# Fitting a helical minibinder to the strand edges of an ACT domain

Exposed strand edges pose a chemical problem for a helical binder: they offer backbone groups that need hydrogen bonds, while a helix uses most of its own internally. This site, on an ACT domain-containing protein from a Thermoplasmata archaeon, combined such backbone with hydrophobic side chains and a charged rim. All structures and outcomes described here came from computed predictions, not from binding measurements.

Target sequence: MKQFDIQISKKPSAIAGIAEALAQNGVSIRGISSETTGNNIVVKIITDDEATTRSALVKKKATFSEREALSVVIHDRPGEIAKLTRRLARRMVLIQSIYMLSREGGMTEVAFTADDMEKAQAVLKAWKG

Starting binder, 63 residues: SEVERQAEELIEQGKRYEDDPEALLRFVMDNMDRVNELRRKDPEPGGELLLALAEQLPEAFSQ

Here is the predicted structure of the unmutated complex.
Amino acid sequence: MKQFDIQISKKPSAIAGIAEALAQNGVSIRGISSETTGNNIVVKIITDDEATTRSALVKKKATFSEREALSVVIHDRPGEIAKLTRRLARRMVLIQSIYMLSREGGMTEVAFTADDMEKAQAVLKAWKG
Amino acid sequence: SEVERQAEELIEQGKRYEDDPEALLRFVMDNMDRVNELRRKDPEPGGELLLALAEQLPEAFSQ
């Protein structure tokens, strides 16, 4: 799944413009995060329609980039995120963004990005839950 | 406005989890449908809500 990294100023009008563009095109946000870089902020989103998101951001002339995020299904209980984070850290992999996307049947869908996505993917292949 | 009031309520509720990154993630997941509803109704307070939640989350995991 794609994560969209949208660079904006820290003004309400900037984020309102992005929120409006997505809403006008029927796009729902599934997850949100951010990173501060000096006087700007990078808003990070996972959406339910990647092609429409891209199209809306291009039309808005937003400054954005895309990267692939990994997803995993974990148990919906305290400590499961910490367990995942700890296993990544043992392989020297740092999470850069993380999202809980949905809950169903005692399980949670989690997405994340990391500094070393190949090692992250290897950790997920060995993941038992 | 009603959107402003509800957005402020969600922002305040999120602050309760500032020391618990996993609980904050769960709070955001559990309320994302409401966040999407509010931003569709009124993009300015809805946008402020999105930004406030986004800023709380990186602080919880950027350590």

The binder met the target through its second and third helices. Each candidate was made from, and compared with, the best design so far, called the parent.

## The strand edge and its surroundings

Candidate 1 changed P to G at position 58, in helix 3, where proline had rested against target S34. This was predicted to improve binding greatly, and it became the parent. Glycine only grazed target S33 and S34, while binder L25 gained contacts with target I81 and Y99. Removing the rigid ring probably let the helix settle against the strand.

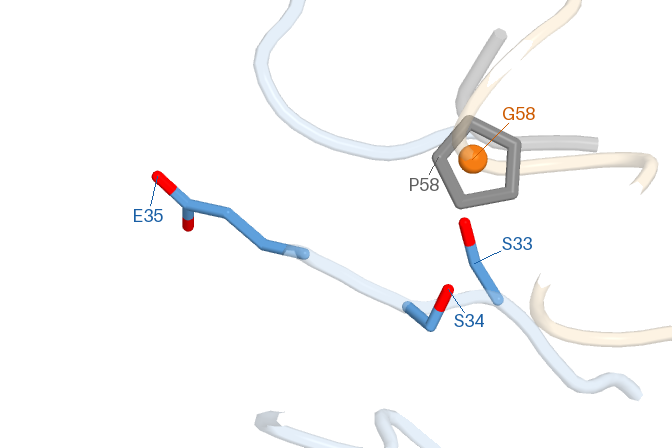
P to G at position 58 beside target S33, S34 and E35, with the old residue gray, the new one orange and the target blue. The close-ups each come from a single predicted structure, whose polar contacts are dashed; some don't hold up in repeat predictions, and the text doesn't count them.

Candidate 2 changed E to K at position 44, a helix 3 residue that brushed target A16. Predicted binding was essentially unchanged, and the parent stayed. Lysine made the same faint contact, suggesting that charge mattered little here.

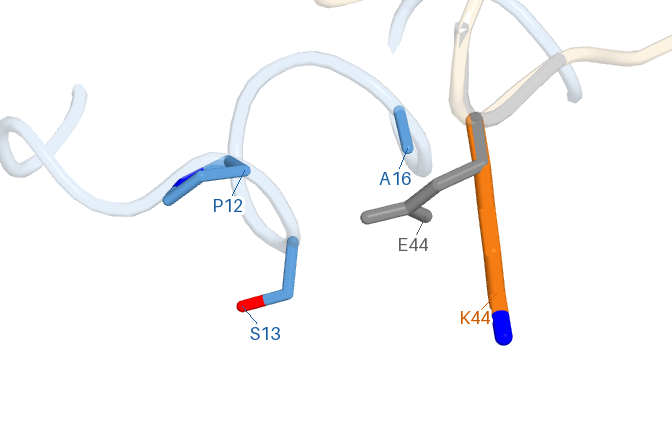
E to K at position 44, near target P12, S13 and A16.

Candidate 3 changed R to Y at position 26, in helix 2. Arginine had formed a salt bridge with target D76 and touched target M100, but lay near the positive target R103. Predicted binding held level, so the change was dropped. Tyrosine hydrogen-bonded to target D76 and the R77 backbone; these bonds and reduced repulsion may have offset the lost salt bridge.

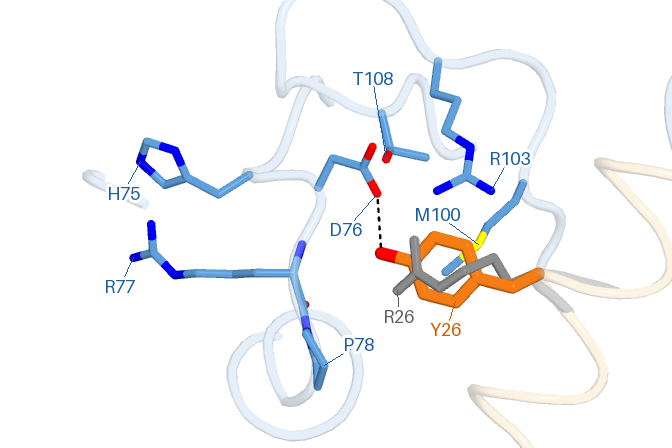
R to Y at position 26, among target D76, R77, M100 and R103.

Candidate 4 combined E to K at position 22, E to H at position 48 and A to L at position 54. Binder E22, in helix 2, had contacted target P78, G79 and I81. In helix 3, E48 had skimmed target P12 and I15, and A54 had nestled against target I32 and S33, its backbone hydrogen-bonded to target S34. The set was predicted to impair binding severely and was discarded. No reliable pose emerged, so contacts could not explain the loss.

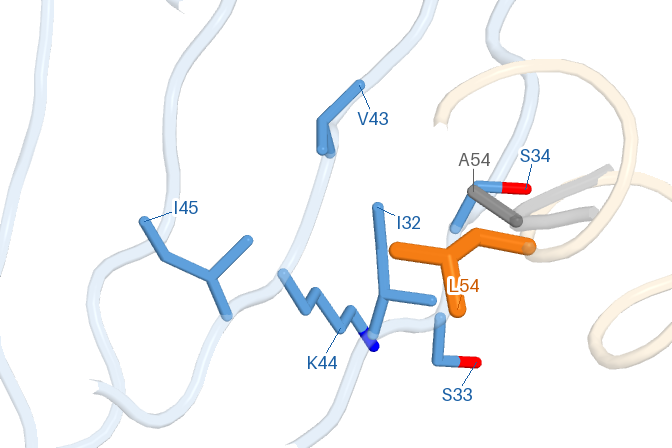
A to L at position 54, overlaid on the parent's pose near target I32, S33, S34 and V43.

Candidate 5 isolated E to K at position 22, where glutamate had hydrogen-bonded to the target G79 backbone. This was predicted to impair binding, though less than the triple change, and was not kept. Lysine retained only target I81, with which binder L25 lost contact. A positive charge plausibly fitted poorly near target R77 and the start of a target helix.

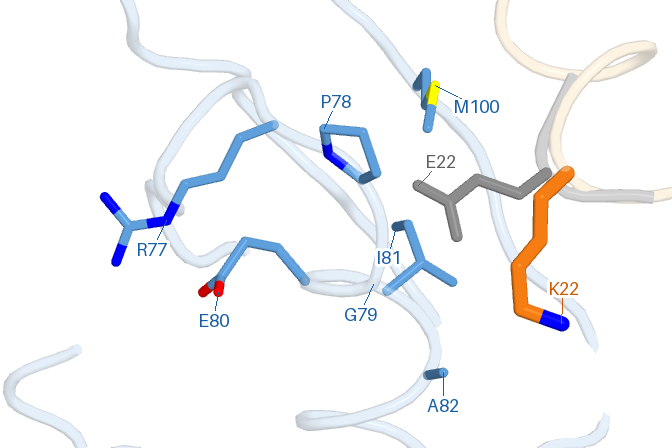
E to K at position 22, beside target R77, P78, G79 and I81.

## Along the third helix

Candidate 6 changed P to E at position 43, where proline had leaned on target E20. The change was predicted to impair binding sharply, and proline stayed. Glutamate found no lasting contact, and binder R39 lost its hydrogen bond to the target A19 backbone. Repulsion from target E20, or loss of proline's shaping of the helix start, could have been responsible.

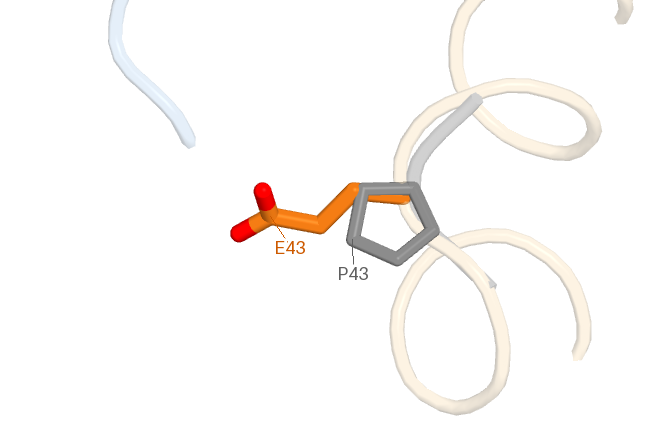
P to E at position 43, with the parent overlaid on the new pose and no target residue close enough to draw.

Candidate 7 changed Q to M at position 63, the binder's terminal residue, which had no persistent target contact. The prediction hardly moved, and the parent remained. Methionine likewise found no partner.

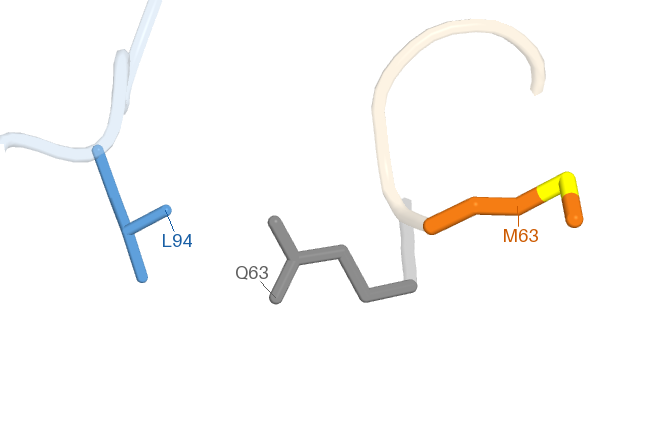
Q to M at position 63, with target L94.

Candidate 8 changed L to V at position 50, L to T at position 57 and F to M at position 61. Both leucines had touched target I32, the first also target I29, and phenylalanine had met target I98. With predicted binding about equal, the parent was retained. Valine kept target I29, threonine hydrogen-bonded to the target I32 backbone, and methionine kept target I98. Binder L53 now reached target I32, perhaps compensating for the smaller side chains.

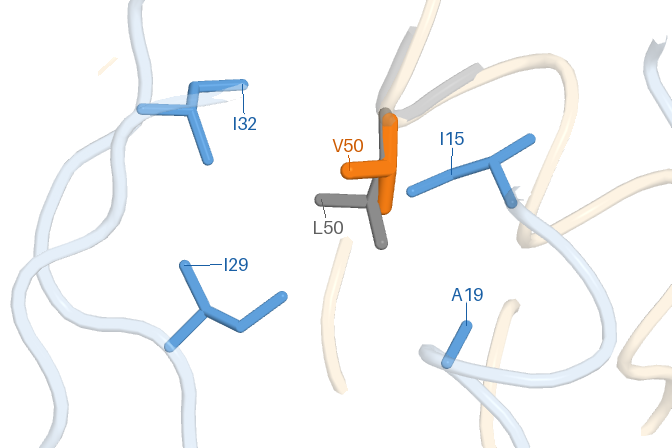
L to V at position 50, facing target I15, A19, I29 and I32.

Candidate 9 joined E to K at position 44, A to L at position 54 and F to L at position 61. The old residues had lain by target A16, the I32–S34 strand and I98, respectively. Together the changes were predicted to impair binding heavily, and none was kept. The binder adopted a different pose, with L54 on target I15 and A19, L61 on target S34 and I41, and K44 free. Leucine at 54 may have been too large for the original fit, though it was not tested alone.

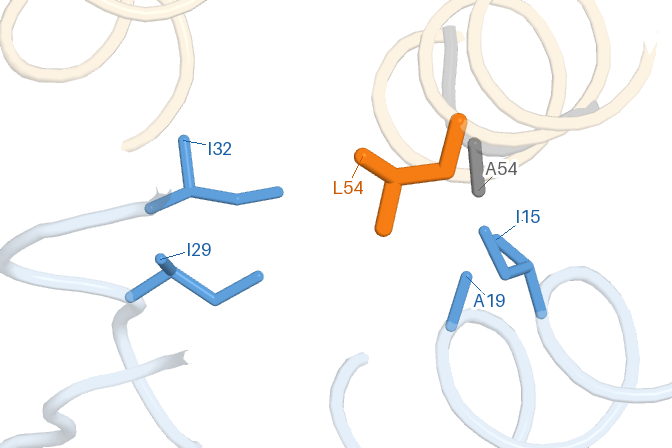
A to L at position 54, with the parent overlaid on the new pose near target I15, A19, I29 and I32.

## The target's loop, helix and hydrophobic face

Candidate 10 changed E to Y at position 22, N to K at position 36 and G to K at position 58. Binder E22 and N36, both in helix 2, had hydrogen-bonded to the target backbone at G79 and I29, respectively, while G58 lay by target S33 and S34. This combination was predicted to impair binding greatly and was set aside. Without a dependable pose, the cause remained unclear.

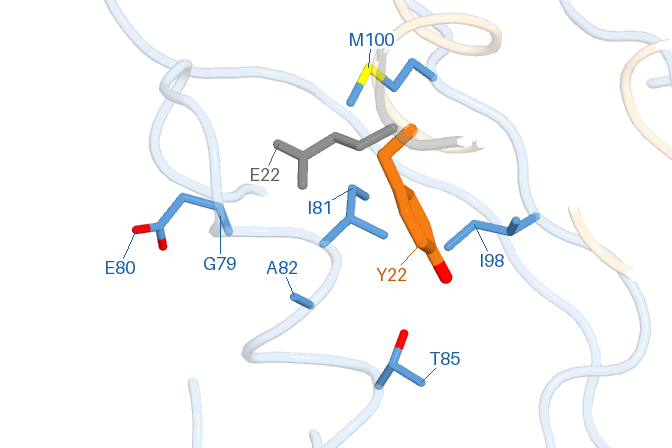
E to Y at position 22, overlaid on the parent's pose near target G79, I81 and A82.

Candidate 11 changed R to I at position 39, E to M at position 55 and L to V at position 57. Arginine, in helix 2, had hydrogen-bonded to the backbone of target A19 and V27; glutamate had touched target I41, and leucine target I32. The trio was predicted to improve binding and became the parent. Isoleucine sat on target A19, methionine brushed target S34 and T36, and valine met target S33. Binder L51 and L53 gained target I8 and I32, respectively. Hydrophobic repacking may have outweighed the lost hydrogen bonds, but no single change could be credited.

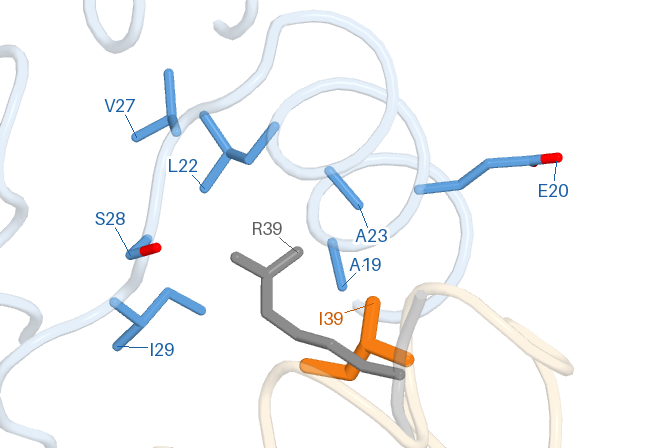
R to I at position 39, near target A19, A23, V27 and I29.

Candidate 12 changed E to H at position 22, I to F at position 39 and G to I at position 47. Glutamate had held the target G79 loop, isoleucine had touched target A19, and glycine, in helix 3, had grazed target I15 and A16. These changes were predicted to impair binding strongly and were dropped. Histidine met target I81 and A82, phenylalanine target A19 and A23, and the new isoleucine target A16 and A19. Binder L50 lost target I32 and L51 lost target I8, suggesting that added bulk displaced helix 3.

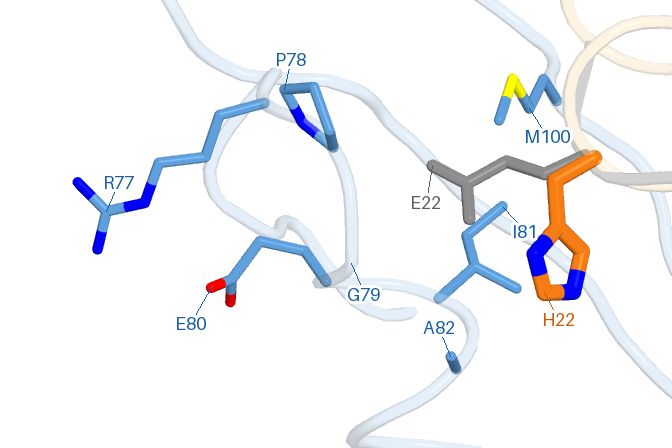
E to H at position 22, beside target P78, G79, I81 and A82.

Candidate 13 changed E to I at position 22, replacing the hydrogen-bond partner of target G79. Predicted binding stayed much the same, and glutamate was kept. Isoleucine lay against target I81 and A82, so nonpolar contact apparently could substitute for that bond.

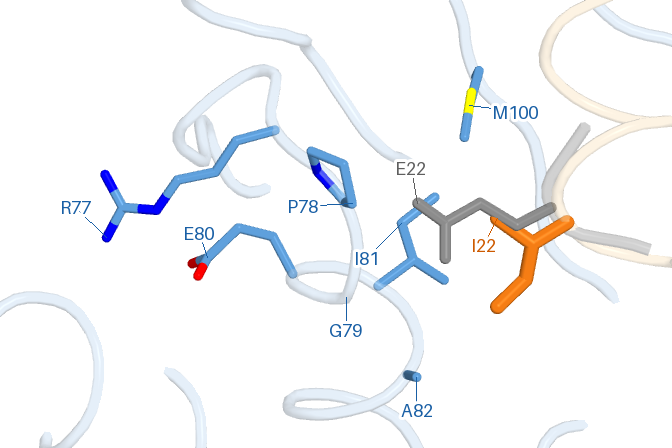
E to I at position 22, beside target G79, I81 and A82.

Candidate 14 changed L to W at position 25, I to F at position 39 and L to W at position 53. Binder L25, in helix 2, had covered target I98 and M100, while I39 touched target A19 and L53 target I32. The aromatic set was predicted to impair binding severely, leaving the parent in place. Binder W25 added target I81 and F39 added target A23 and I29, but W53 scarcely reached target I32, which binder V28 also lost. The larger rings may have propped the interface open.

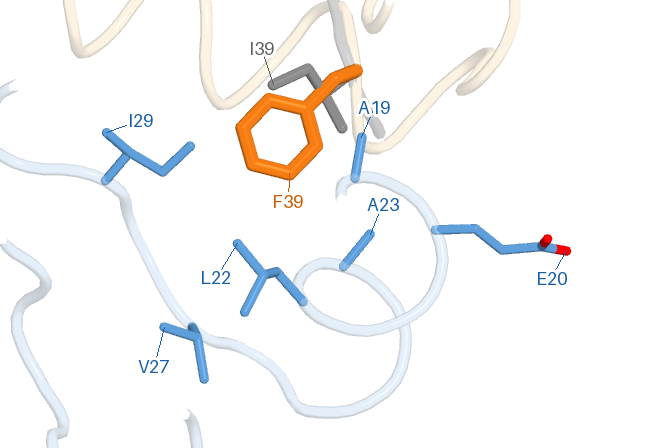
I to F at position 39, near target A19, A23 and I29.

## Around target S33 and S34

Candidate 15 changed A to N at position 54, where alanine's backbone had bonded to target S34. This alone was predicted to impair binding greatly, and alanine stayed. Asparagine touched target I32 and V43 and hydrogen-bonded to the backbone of target S33 and K44, but the S34 bonds disappeared. A larger side chain probably prevented the close backbone approach.

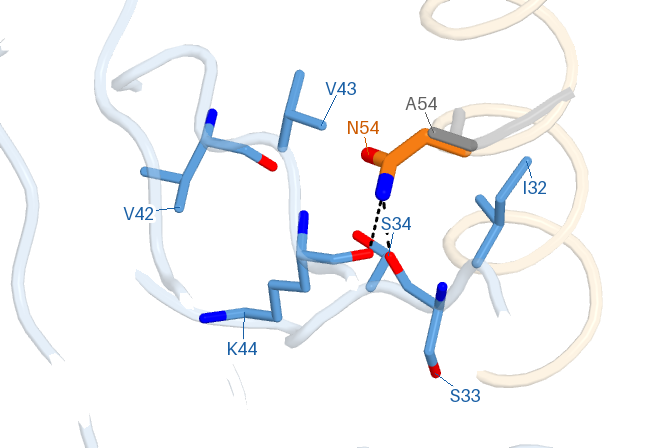
A to N at position 54, among target I32, S33, S34, V43 and K44.

Candidate 16 changed D to L at position 30, P to L at position 43 and G to Q at position 58. Aspartate, in helix 2, had formed a salt bridge with target R103, proline had touched target E20, and glycine had skimmed target S33 and S34. The combination was predicted to impair binding sharply and was not adopted. Binder L30 only grazed target R103, L43 still met target E20, and Q58 hydrogen-bonded to target S34. The lost salt bridge, the lost proline or crowding at the strand could each have contributed.

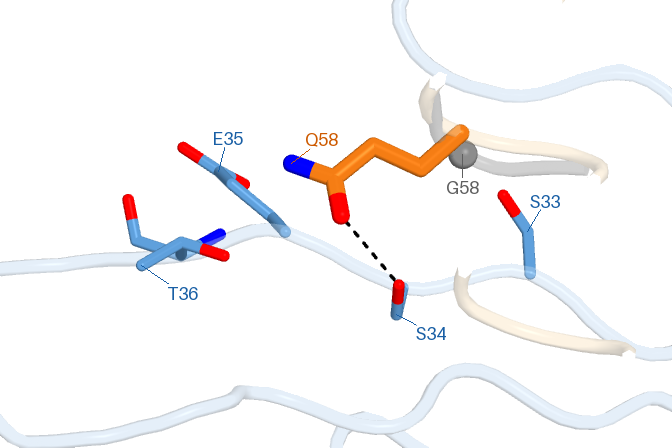
G to Q at position 58, beside target S33, S34, E35 and T36.

## The interface as a whole

Candidate 11 was the best design, predicted to bind far better than the start. It carried P to G at position 58, R to I at position 39, E to M at position 55 and L to V at position 57.

Final sequence: SEVERQAEELIEQGKRYEDDPEALLRFVMDNMDRVNELIRKDPEPGGELLLALAMQVGEAFSQ

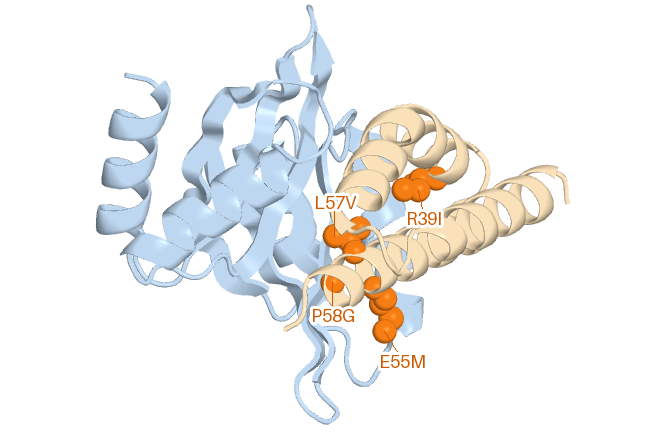
The final complex, with the target pale blue, the binder pale orange and side chains that differ from the start as orange spheres.

The predictions favored very small binder residues against target S33 and S34: alanine at 54 and glycine at 58. Around them, they favored moderately sized hydrophobic side chains, with binder L25 and M29 on the strand bearing target M100, binder V28, M32, L50 and L53 around target I32, and binder I39 on target A19. Binder N36 bonded to the target I29 backbone, and binder R26 and D30 paired with target D76 and R103, although tyrosine served about as well at 26. Proline was preferred at binder position 43, and position 22 accepted glutamate or isoleucine.

The predictions disfavored lysine at 22, glutamate at 43, larger residues at 54 and several bulky changes at once. Extra contacts appeared to be worth less than a close fit to the strand edge.